# Tuning a minibinder against a GntR family regulator

The target is a GntR family transcriptional regulator from Mycobacteriales, or possibly one domain of it: MAPNKSTQAYDVLERMIIFQDIQAGVMVSEAELMEKSGFGRTPLREALQRLSRDNLVQVVPRRGILVPPISVEAQFKLLETRRPLEELAATLAATRARPEQQAAALQRASEFKNFTERDLHELERVLRAGHELVAKSTQNQFLENAMAPLQGLSRRFWFAHLRSDPDDVAIAIDRHGELLTAIGEQDQERAIAAARSLIDYLTEFAYASVKVPA

The starting design is a 91-residue minibinder: SRRAERRAVRELRRRLYVAAHGPYRNPHVVRAGLRFLYRRFRRIDSPRARRFARQLRRALERGDTFDDLRRALDRILDDADDDDLLAAVAA

Modelled complex:
């Protein structure tokens, strides 16, 4: 029923990193993370291995855990890489999604359309689940593994630079919902167009990271 | 603060300049810059901002190659002053 402790630790730490409860660009100790998360060493270390594979942390031997800085220039390169992978994912998922994944995609698209929460933590959960479903629906574990760290870094960048502008949240909801709808309806051309539109938006958003501090 | 505003505008100009004139020549990044500016200027209720928005919309409709998009971005950066770009950042 409940996720194992390693998965729970991963979820807690991922959220802390996404929302900068652990500041970008700092080095933290394993002991500090145990204290902040409330998890013991073994589940924490397992979670850190997964986070490292997702590029959300870097384990530096004898120095600690680096939470990487968030770079706009790196984001443009990351999106350049994501674009062909997301196009391939849309191509494959629109034809390979199993019936239960097709149904799940339509359900998640509805979840996006009906999203009225102002809770950004819930939005992050919904976005992460959508990203994971798209990748799993390709029935290609190598593509899924390549996409996961890029999707995670993109969520991190987006939430770090989100200005609580209702336009940005609405656009993100629309683009993700459109992709999921197309996959659930097995409409390959629409899915590819939606994937391109999503990456176009994220690339445009990277310019919006320029802001006057509050 | 005025200092933070100047920094934001300078950073935006730098990012757009690198997109247009950097070694990667990625049309998707240049197009995204034009779309960013278009979305921001269309929000601003002024004749000057509406002129910029129309200029950008036409460029986005016509430009398919990197060089078309780059020239459009160069033109808007030449025509828009720092106050224009600050308004776009704030919009």
């Amino acid at each position: 029923m409940a996720p194992n402790k390693s998965t729970q630790a991963y979820d807690v730490l991922e959220r802390m990193i996404i929302f900068q409860d652990i500041q970008a660009g700092v080095m933290v100790s394993e002991a500090e993370l145990m204290e902040k998360s409330g998890f013991g060493r073994t589940p924490l270390r397992e979670a850190l291995q997964r986070l490292s594979r997702d590029n959300l942390v870097q384990v530096v031997p004898r120095r600690g855990i680096l939470v990487p800085p968030i770079s706009v220039e790196a984001q443009f390169k990351l999106l350049e890489t994501r674009r062909p992978l997301e196009e391939l994912a849309a191509t494959l998922a629109a034809t390979r999604a199993r019936p239960e994944q097709q149904a799940a995609a339509l359900q998640r698209a509805s979840e996006f359309k009906n999203f009225t929460e102002r809770d950004l933590h819930e939005l992050e959960r919904v976005l992460r689940a959508g990203h994971e479903l798209v990748a799993k629906s390709t029935q290609n574990q190598f593509l899924e593994n390549a996409m996961a760290p890029l999707q995670g870094l993109s969520r991190r960048f987006w939430f770090a630079h989100l200005r609580s502008d209702p336009d940005d949240v609405a656009i993100a909801i629309d683009r993700h919902g459109e992709l999921l709808t197309a996959i659930g309806e097995q409409d390959q051309e629409r899915a590819i167009a939606a994937a391109r539109s999503l990456i176009d938006y994220l690339t445009e958003f990277a310019y919006a990271s320029v802001k006057v501090p509050a | 603060s005025r200092r933070a505003e100047r920094r934001a505008v300078r950073e935006l100009r730098r990012r757009l300049y690198v997109a247009a004139h950097g070694p990667y020549r990625n049309p998707h990044v240049v197009r995204a810059g034009l779309r960013f500016l278009y979305r921001r200027f269309r929000r601003i209720d002024s004749p000057r901002a509406r002129r910029f928005a129309r200029q950008l919309r036409r460029a986005l409709e016509r430009g398919d190659t990197f060089d078309d998009l780059r020239r459009a971005l160069d033109r808007i950066l030449d025509d828009a002053d720092d106050d224009d770009l600050l308004a776009a950042v704030a919009a």

The site includes the target's helical residues Val72 to Arg83 and Asp200 to Ala208, a loop around Asp165, and the tail from Val210 onward. The binder faces it mainly with helices 1 and 2. All structures and binding effects here are computed, not measured. Each step mutates the template, meaning the best design so far, and is compared with it.

## Step 1: L12H

Q: I'm deciding whether to order the L12H variant. Does it bind better or worse than the template?

A: Worse; predicted binding drops. Leu12, in binder helix 1, rests against the target's Val210, while the histidine variant has no reliable pose. A polar ring is probably a poorer partner for valine.

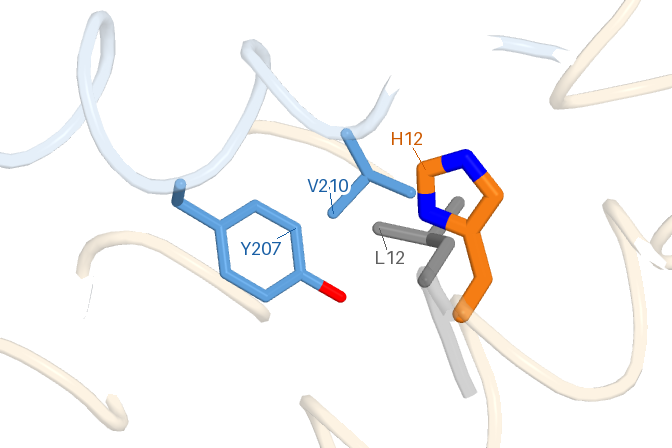
L12H near target Tyr207 and Val210, with the old side chain gray, the new one orange and target residues blue. Here and below, any dashes link polar atoms that lie close in one sampled model; the text counts only contacts that most of the models share.

## Step 2: V29Y

Q: Could you help me understand how V29Y affects recognition of the target?

A: Predicted recognition suffers badly. Val29, in binder helix 2, nestles against target Phe76 and makes a backbone hydrogen bond to Tyr207. With tyrosine, the binder cannot be placed confidently, which suggests too little room for a large ring.

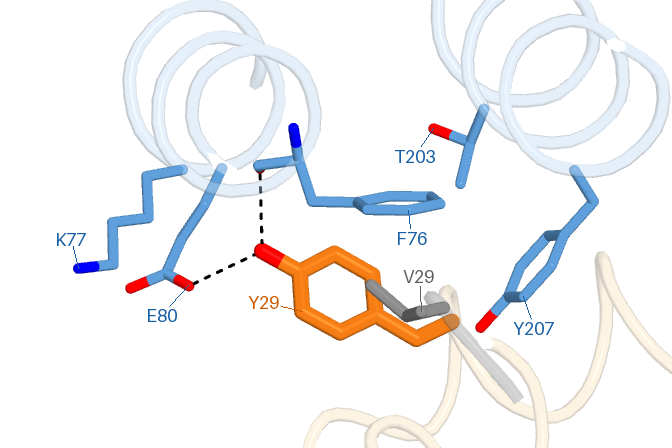
V29Y with target Phe76 and Tyr207.

## Step 3: R15E

Q: Is R15E a neutral change for binding?

A: Yes, it is predicted to be about neutral. Arg15, in binder helix 1, touches target Val72, Tyr207 and Val210 and hydrogen-bonds to Ser209. Glutamate keeps only Val72, while binder Val89 gains target Lys211. Positive charge seems dispensable here.

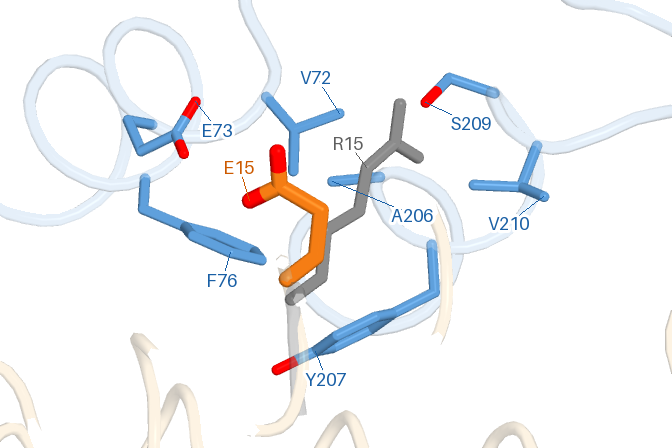
R15E with target Val72, Tyr207, Ser209 and Val210.

## Step 4: R35K

Q: Should I expect R35K to bind better or worse than the template?

A: Worse, by prediction. Arg35, in binder helix 2, only grazes target Glu204, and lysine preserves its charge, yet the pose becomes uncertain. So faint a contact does not explain the loss.

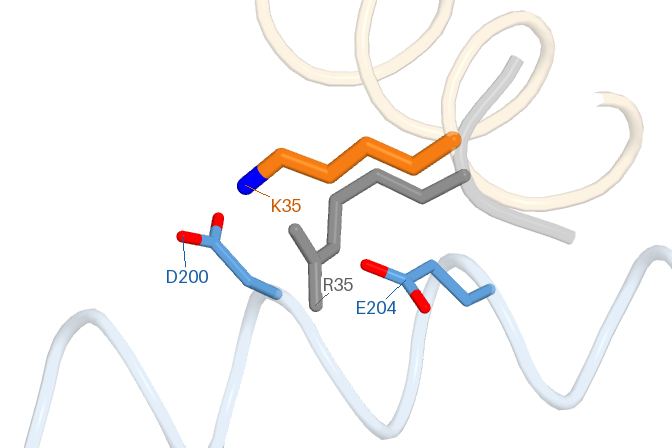
R35K with target Asp200 and Glu204.

## Step 5: A32N

Q: What does A32N do to recognition?

A: Modelled recognition falls sharply. Ala32, in binder helix 2, fits against target Thr203, Glu204 and Tyr207. Asparagine yields no dependable pose, probably because its larger, polar side chain crowds the spot where the helices meet.

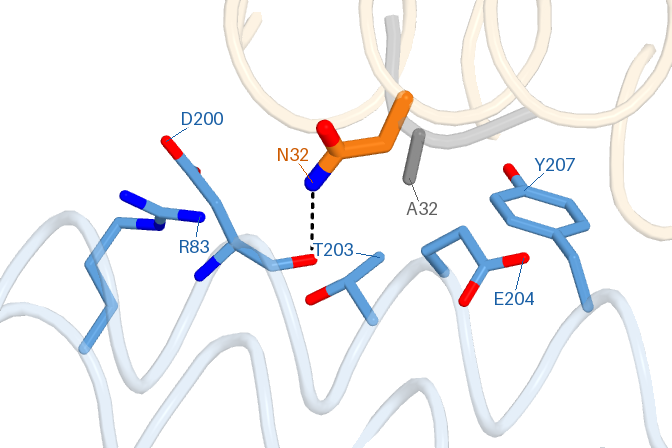
A32N with target Thr203, Glu204 and Tyr207.

## Step 6: E11R and F36V

Q: Are E11R and F36V together neutral?

A: No, they are predicted to be very detrimental. Glu11, in binder helix 1, brushes target Val210, and Phe36, in helix 2, lies against Tyr207 and Ala208. After the charge reversal and loss of the ring, no trustworthy pose remains. This step cannot separate their effects.

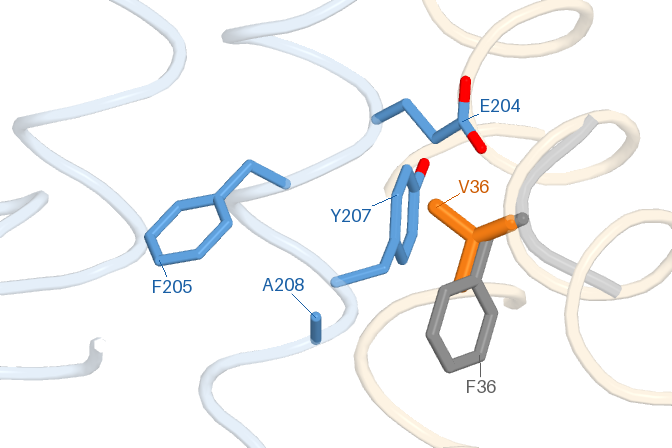
F36V, with the variant laid onto the earlier design's pose, near target Tyr207 and Ala208.

## Step 7: N26Y

Q: If I order N26Y, will it bind better or worse?

A: Far worse, according to the prediction. Asn26, in the binder loop before helix 2, just reaches target Glu80. Tyrosine leaves the pose unresolved. The loop may need a small polar residue to hold its shape.

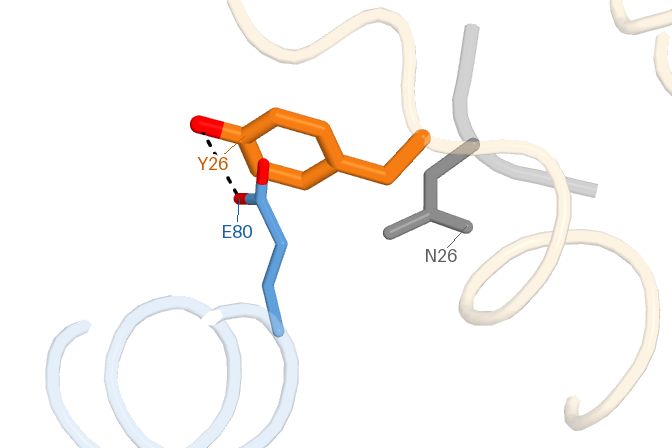
N26Y with target Glu80.

## Step 8: L85I

Q: Can you explain the effect of L85I on recognition?

A: Predicted recognition improves. Neither leucine nor isoleucine, in binder helix 5, steadily touches the target. Elsewhere, binder Ala4 loses target Pro213, and binder Arg43 loses its salt bridge to Asp167. The contacts do not account for the gain, which may arise within the binder. L85I joins the template.

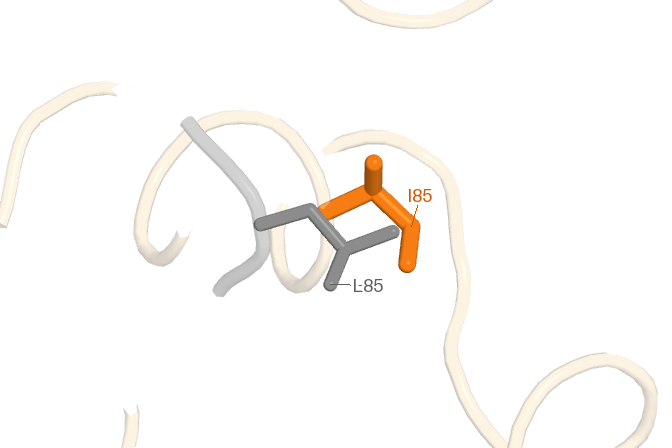
L85I, with no target residue close enough to draw.

## Step 9: L12H and A32P

Q: Is combining L12H with A32P neutral?

A: No, computed binding is far worse. The binder's Leu12 touches target Val210, and its Ala32 meets Thr203, Glu204 and Tyr207; the variant has no convincing pose. L12H was already unfavorable alone, and proline tends to disrupt helices, so both may contribute.

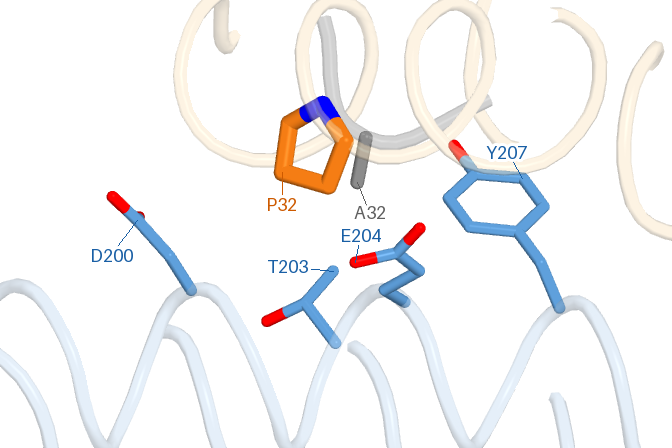
A32P with target Thr203, Glu204 and Tyr207.

## Step 10: F36M

Q: Would F36M bind better or worse than the template?

A: Far worse; predicted binding drops steeply. Methionine still touches target Tyr207 and Ala208, but binder Val29 loses Phe76 and binder Glu5 loses Val212. Gains elsewhere, including a hydrogen bond from binder Arg40 to the Ala208 backbone and the restored Arg43 salt bridge to Asp167, do not compensate. A flat, rigid ring may seat helix 2 better than a flexible chain.

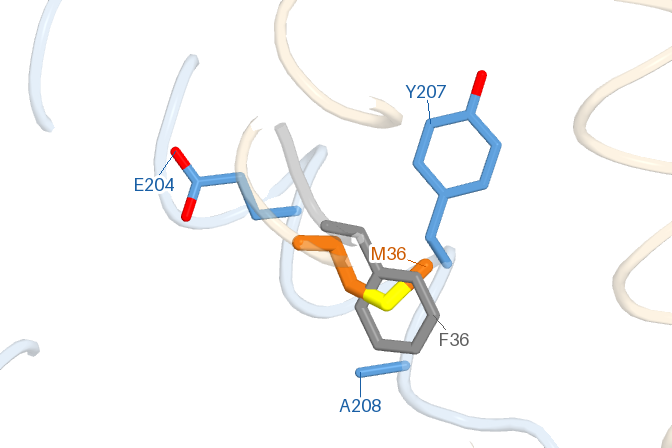
F36M with target Tyr207 and Ala208.

## Step 11: A88V and V89I

Q: How do A88V and V89I affect recognition?

A: Recognition is predicted to improve. Both sit in binder helix 5, where position 88 has no lasting target contact before or after. Val89 touches target Val210, and the longer isoleucine also reaches Lys211. Binder Ala8 gains Val212 and Val18 gains Phe76, though Ala32 loses Tyr207. Added nonpolar contact may help, but neither mutation can be credited alone. Both join the template.

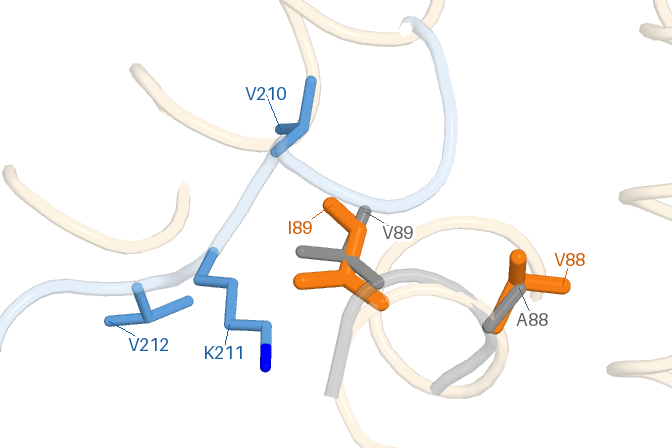
A88V and V89I with target Val210, Lys211 and Val212.

## Step 12: R15K and N26A

Q: Is the pair R15K and N26A neutral?

A: No, it is strongly detrimental in the model. Lysine keeps arginine's contacts with target Val72, Tyr207 and Val210, but not its hydrogen bonds to Ser209 and the Ala206 backbone. Alanine gives up the faint Glu80 contact. Binder Leu12 also loses Tyr207, and Val18 loses Glu73 and Phe76. Since R15E shed the Ser209 bond without harm, N26A is a plausible cause, though unproven.

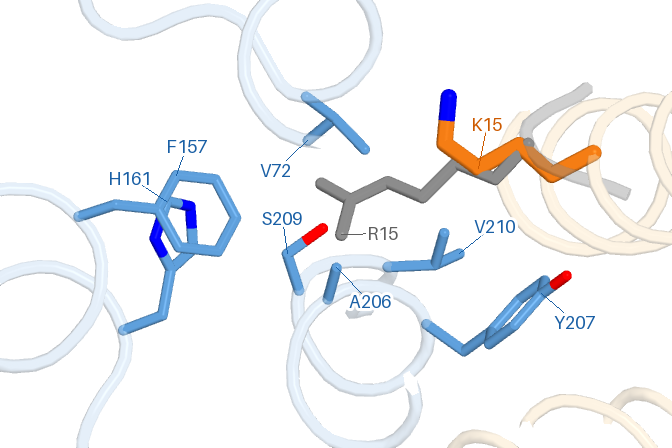
R15K with target Val72, Ala206, Tyr207 and Ser209.

## Step 13: A8M and R14M

Q: I'm considering a variant with A8M and R14M. Does it bind better or worse?

A: Far worse, as computed. In binder helix 1, position 8 shifts from target Val212 to Val210, and position 14 loses its salt bridge to Glu73. Binder Glu5, Leu12 and Val18 also lose contacts, while Tyr24, Ala32 and Arg43 gain some. The missing charge pair may matter, but so may the bulk at position 8.

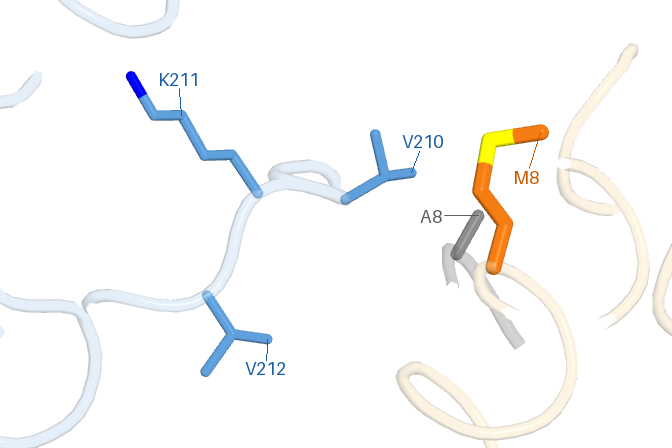
A8M with target Val210, Lys211 and Val212.

## Step 14: E11R

Q: What effect does E11R alone have on recognition?

A: Predicted recognition suffers greatly. In this template, binder Glu11 leans on target Val210, which arginine only skims. Binder Arg14 loses its Glu73 salt bridge, Arg15 loses Val72, and Leu12 loses Tyr207. Another positive charge beside those arginines may unsettle helix 1.

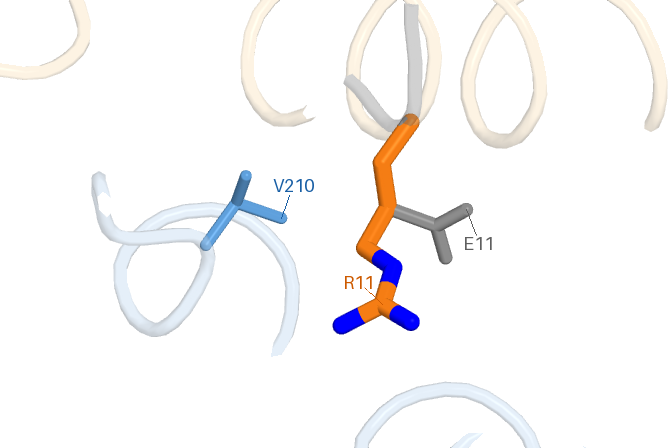
E11R, with the old binder laid onto the new pose, near target Val210.

## Step 15: N26D

Q: Does N26D count as neutral?

A: Yes, expected binding is about the same. Aspartate turns a glancing contact with target Glu80 into a meeting of like charges, at no evident cost. It closely resembles asparagine in shape, so size and polarity may matter more than charge in this loop. The template keeps Asn26.

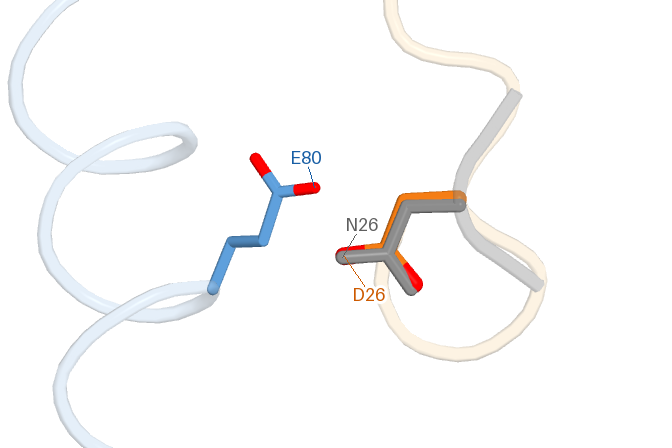
N26D with target Glu80.

## Step 16: R15L

Q: Before I order R15L, does it bind better or worse?

A: Better; predicted binding improves. Leucine keeps target Val72 and adds Glu73, giving up Tyr207, Val210 and the hydrogen bonds to Ala206 and Ser209. Binder Ala32 regains Tyr207, while Leu12 loses Tyr207 and Val210, and Val18 loses Glu73. As R15E suggested, arginine's polar contacts seem expendable, and a nonpolar, helix-friendly side chain may suit Val72 better. R15L joins the template.

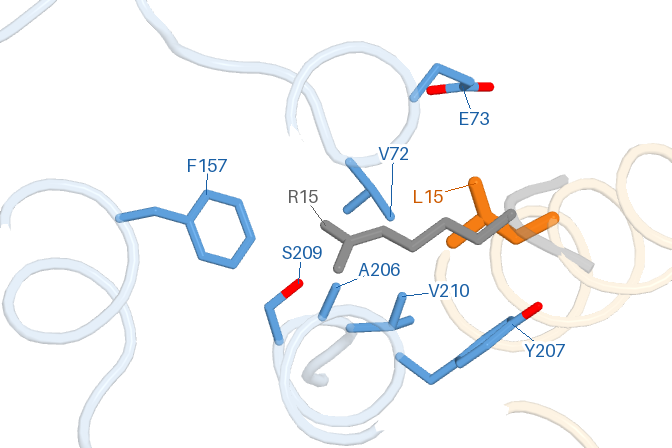
R15L with target Val72, Glu73, Tyr207 and Ser209.

## Step 17: G33L and R39H

Q: Could you walk me through how G33L and R39H affect recognition?

A: Modelled recognition suffers severely. In binder helix 2, Gly33 lightly touches target Tyr207, and Arg39 forms a salt bridge with Glu204. The variant has no credible pose. Leucine could crowd the tyrosine, and histidine is shorter than arginine and mostly uncharged, so either could be responsible.

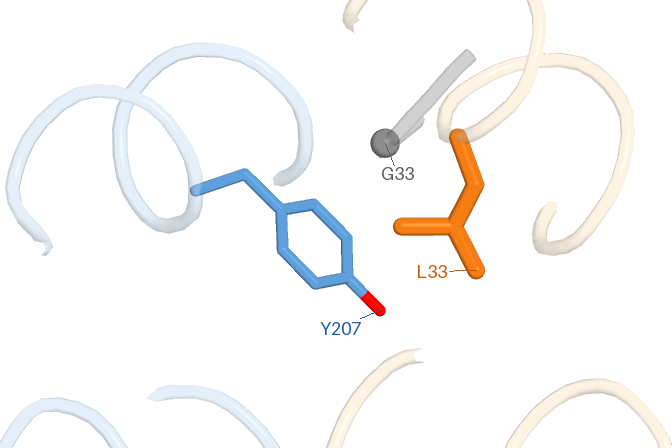
G33L with target Tyr207.

## What this target wants

The best design carries R15L, L85I, A88V and V89I. It is predicted to bind far better than the start, with a confidently modelled interface.

Its sequence is: SRRAERRAVRELRRLLYVAAHGPYRNPHVVRAGLRFLYRRFRRIDSPRARRFARQLRRALERGDTFDDLRRALDRILDDADDDDILAVIAA

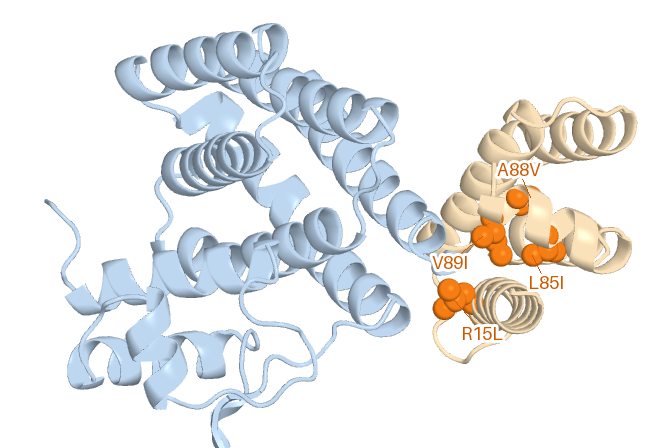
The final complex, with the target pale blue, the binder pale orange and side chains that differ from the start as orange spheres.

The predictions favor a close fit between binder helix 2 and the surface around target Tyr207: compact Val29 against Phe76, small Ala32 against Thr203 and Glu204, and aromatic Phe36 against Tyr207 and Ala208. Nonpolar residues also suit the flanks, with binder Leu15 on Val72, Leu16 on Tyr207, and Ile89 on Val210 and Lys211. Ile85 helps without steady target contact.

Binder Arg14, Arg39 and Arg43 pair with target Glu73, Glu204 and Asp165/Asp167, respectively, though no step tests those salt bridges in isolation. Binder position 26 appears to prefer a small polar residue, either asparagine or aspartate.

The predictions argue against bulk at binder positions 26, 29 and 32, removing the ring at 36, arginine at 11, histidine at 12 and lysine at 35.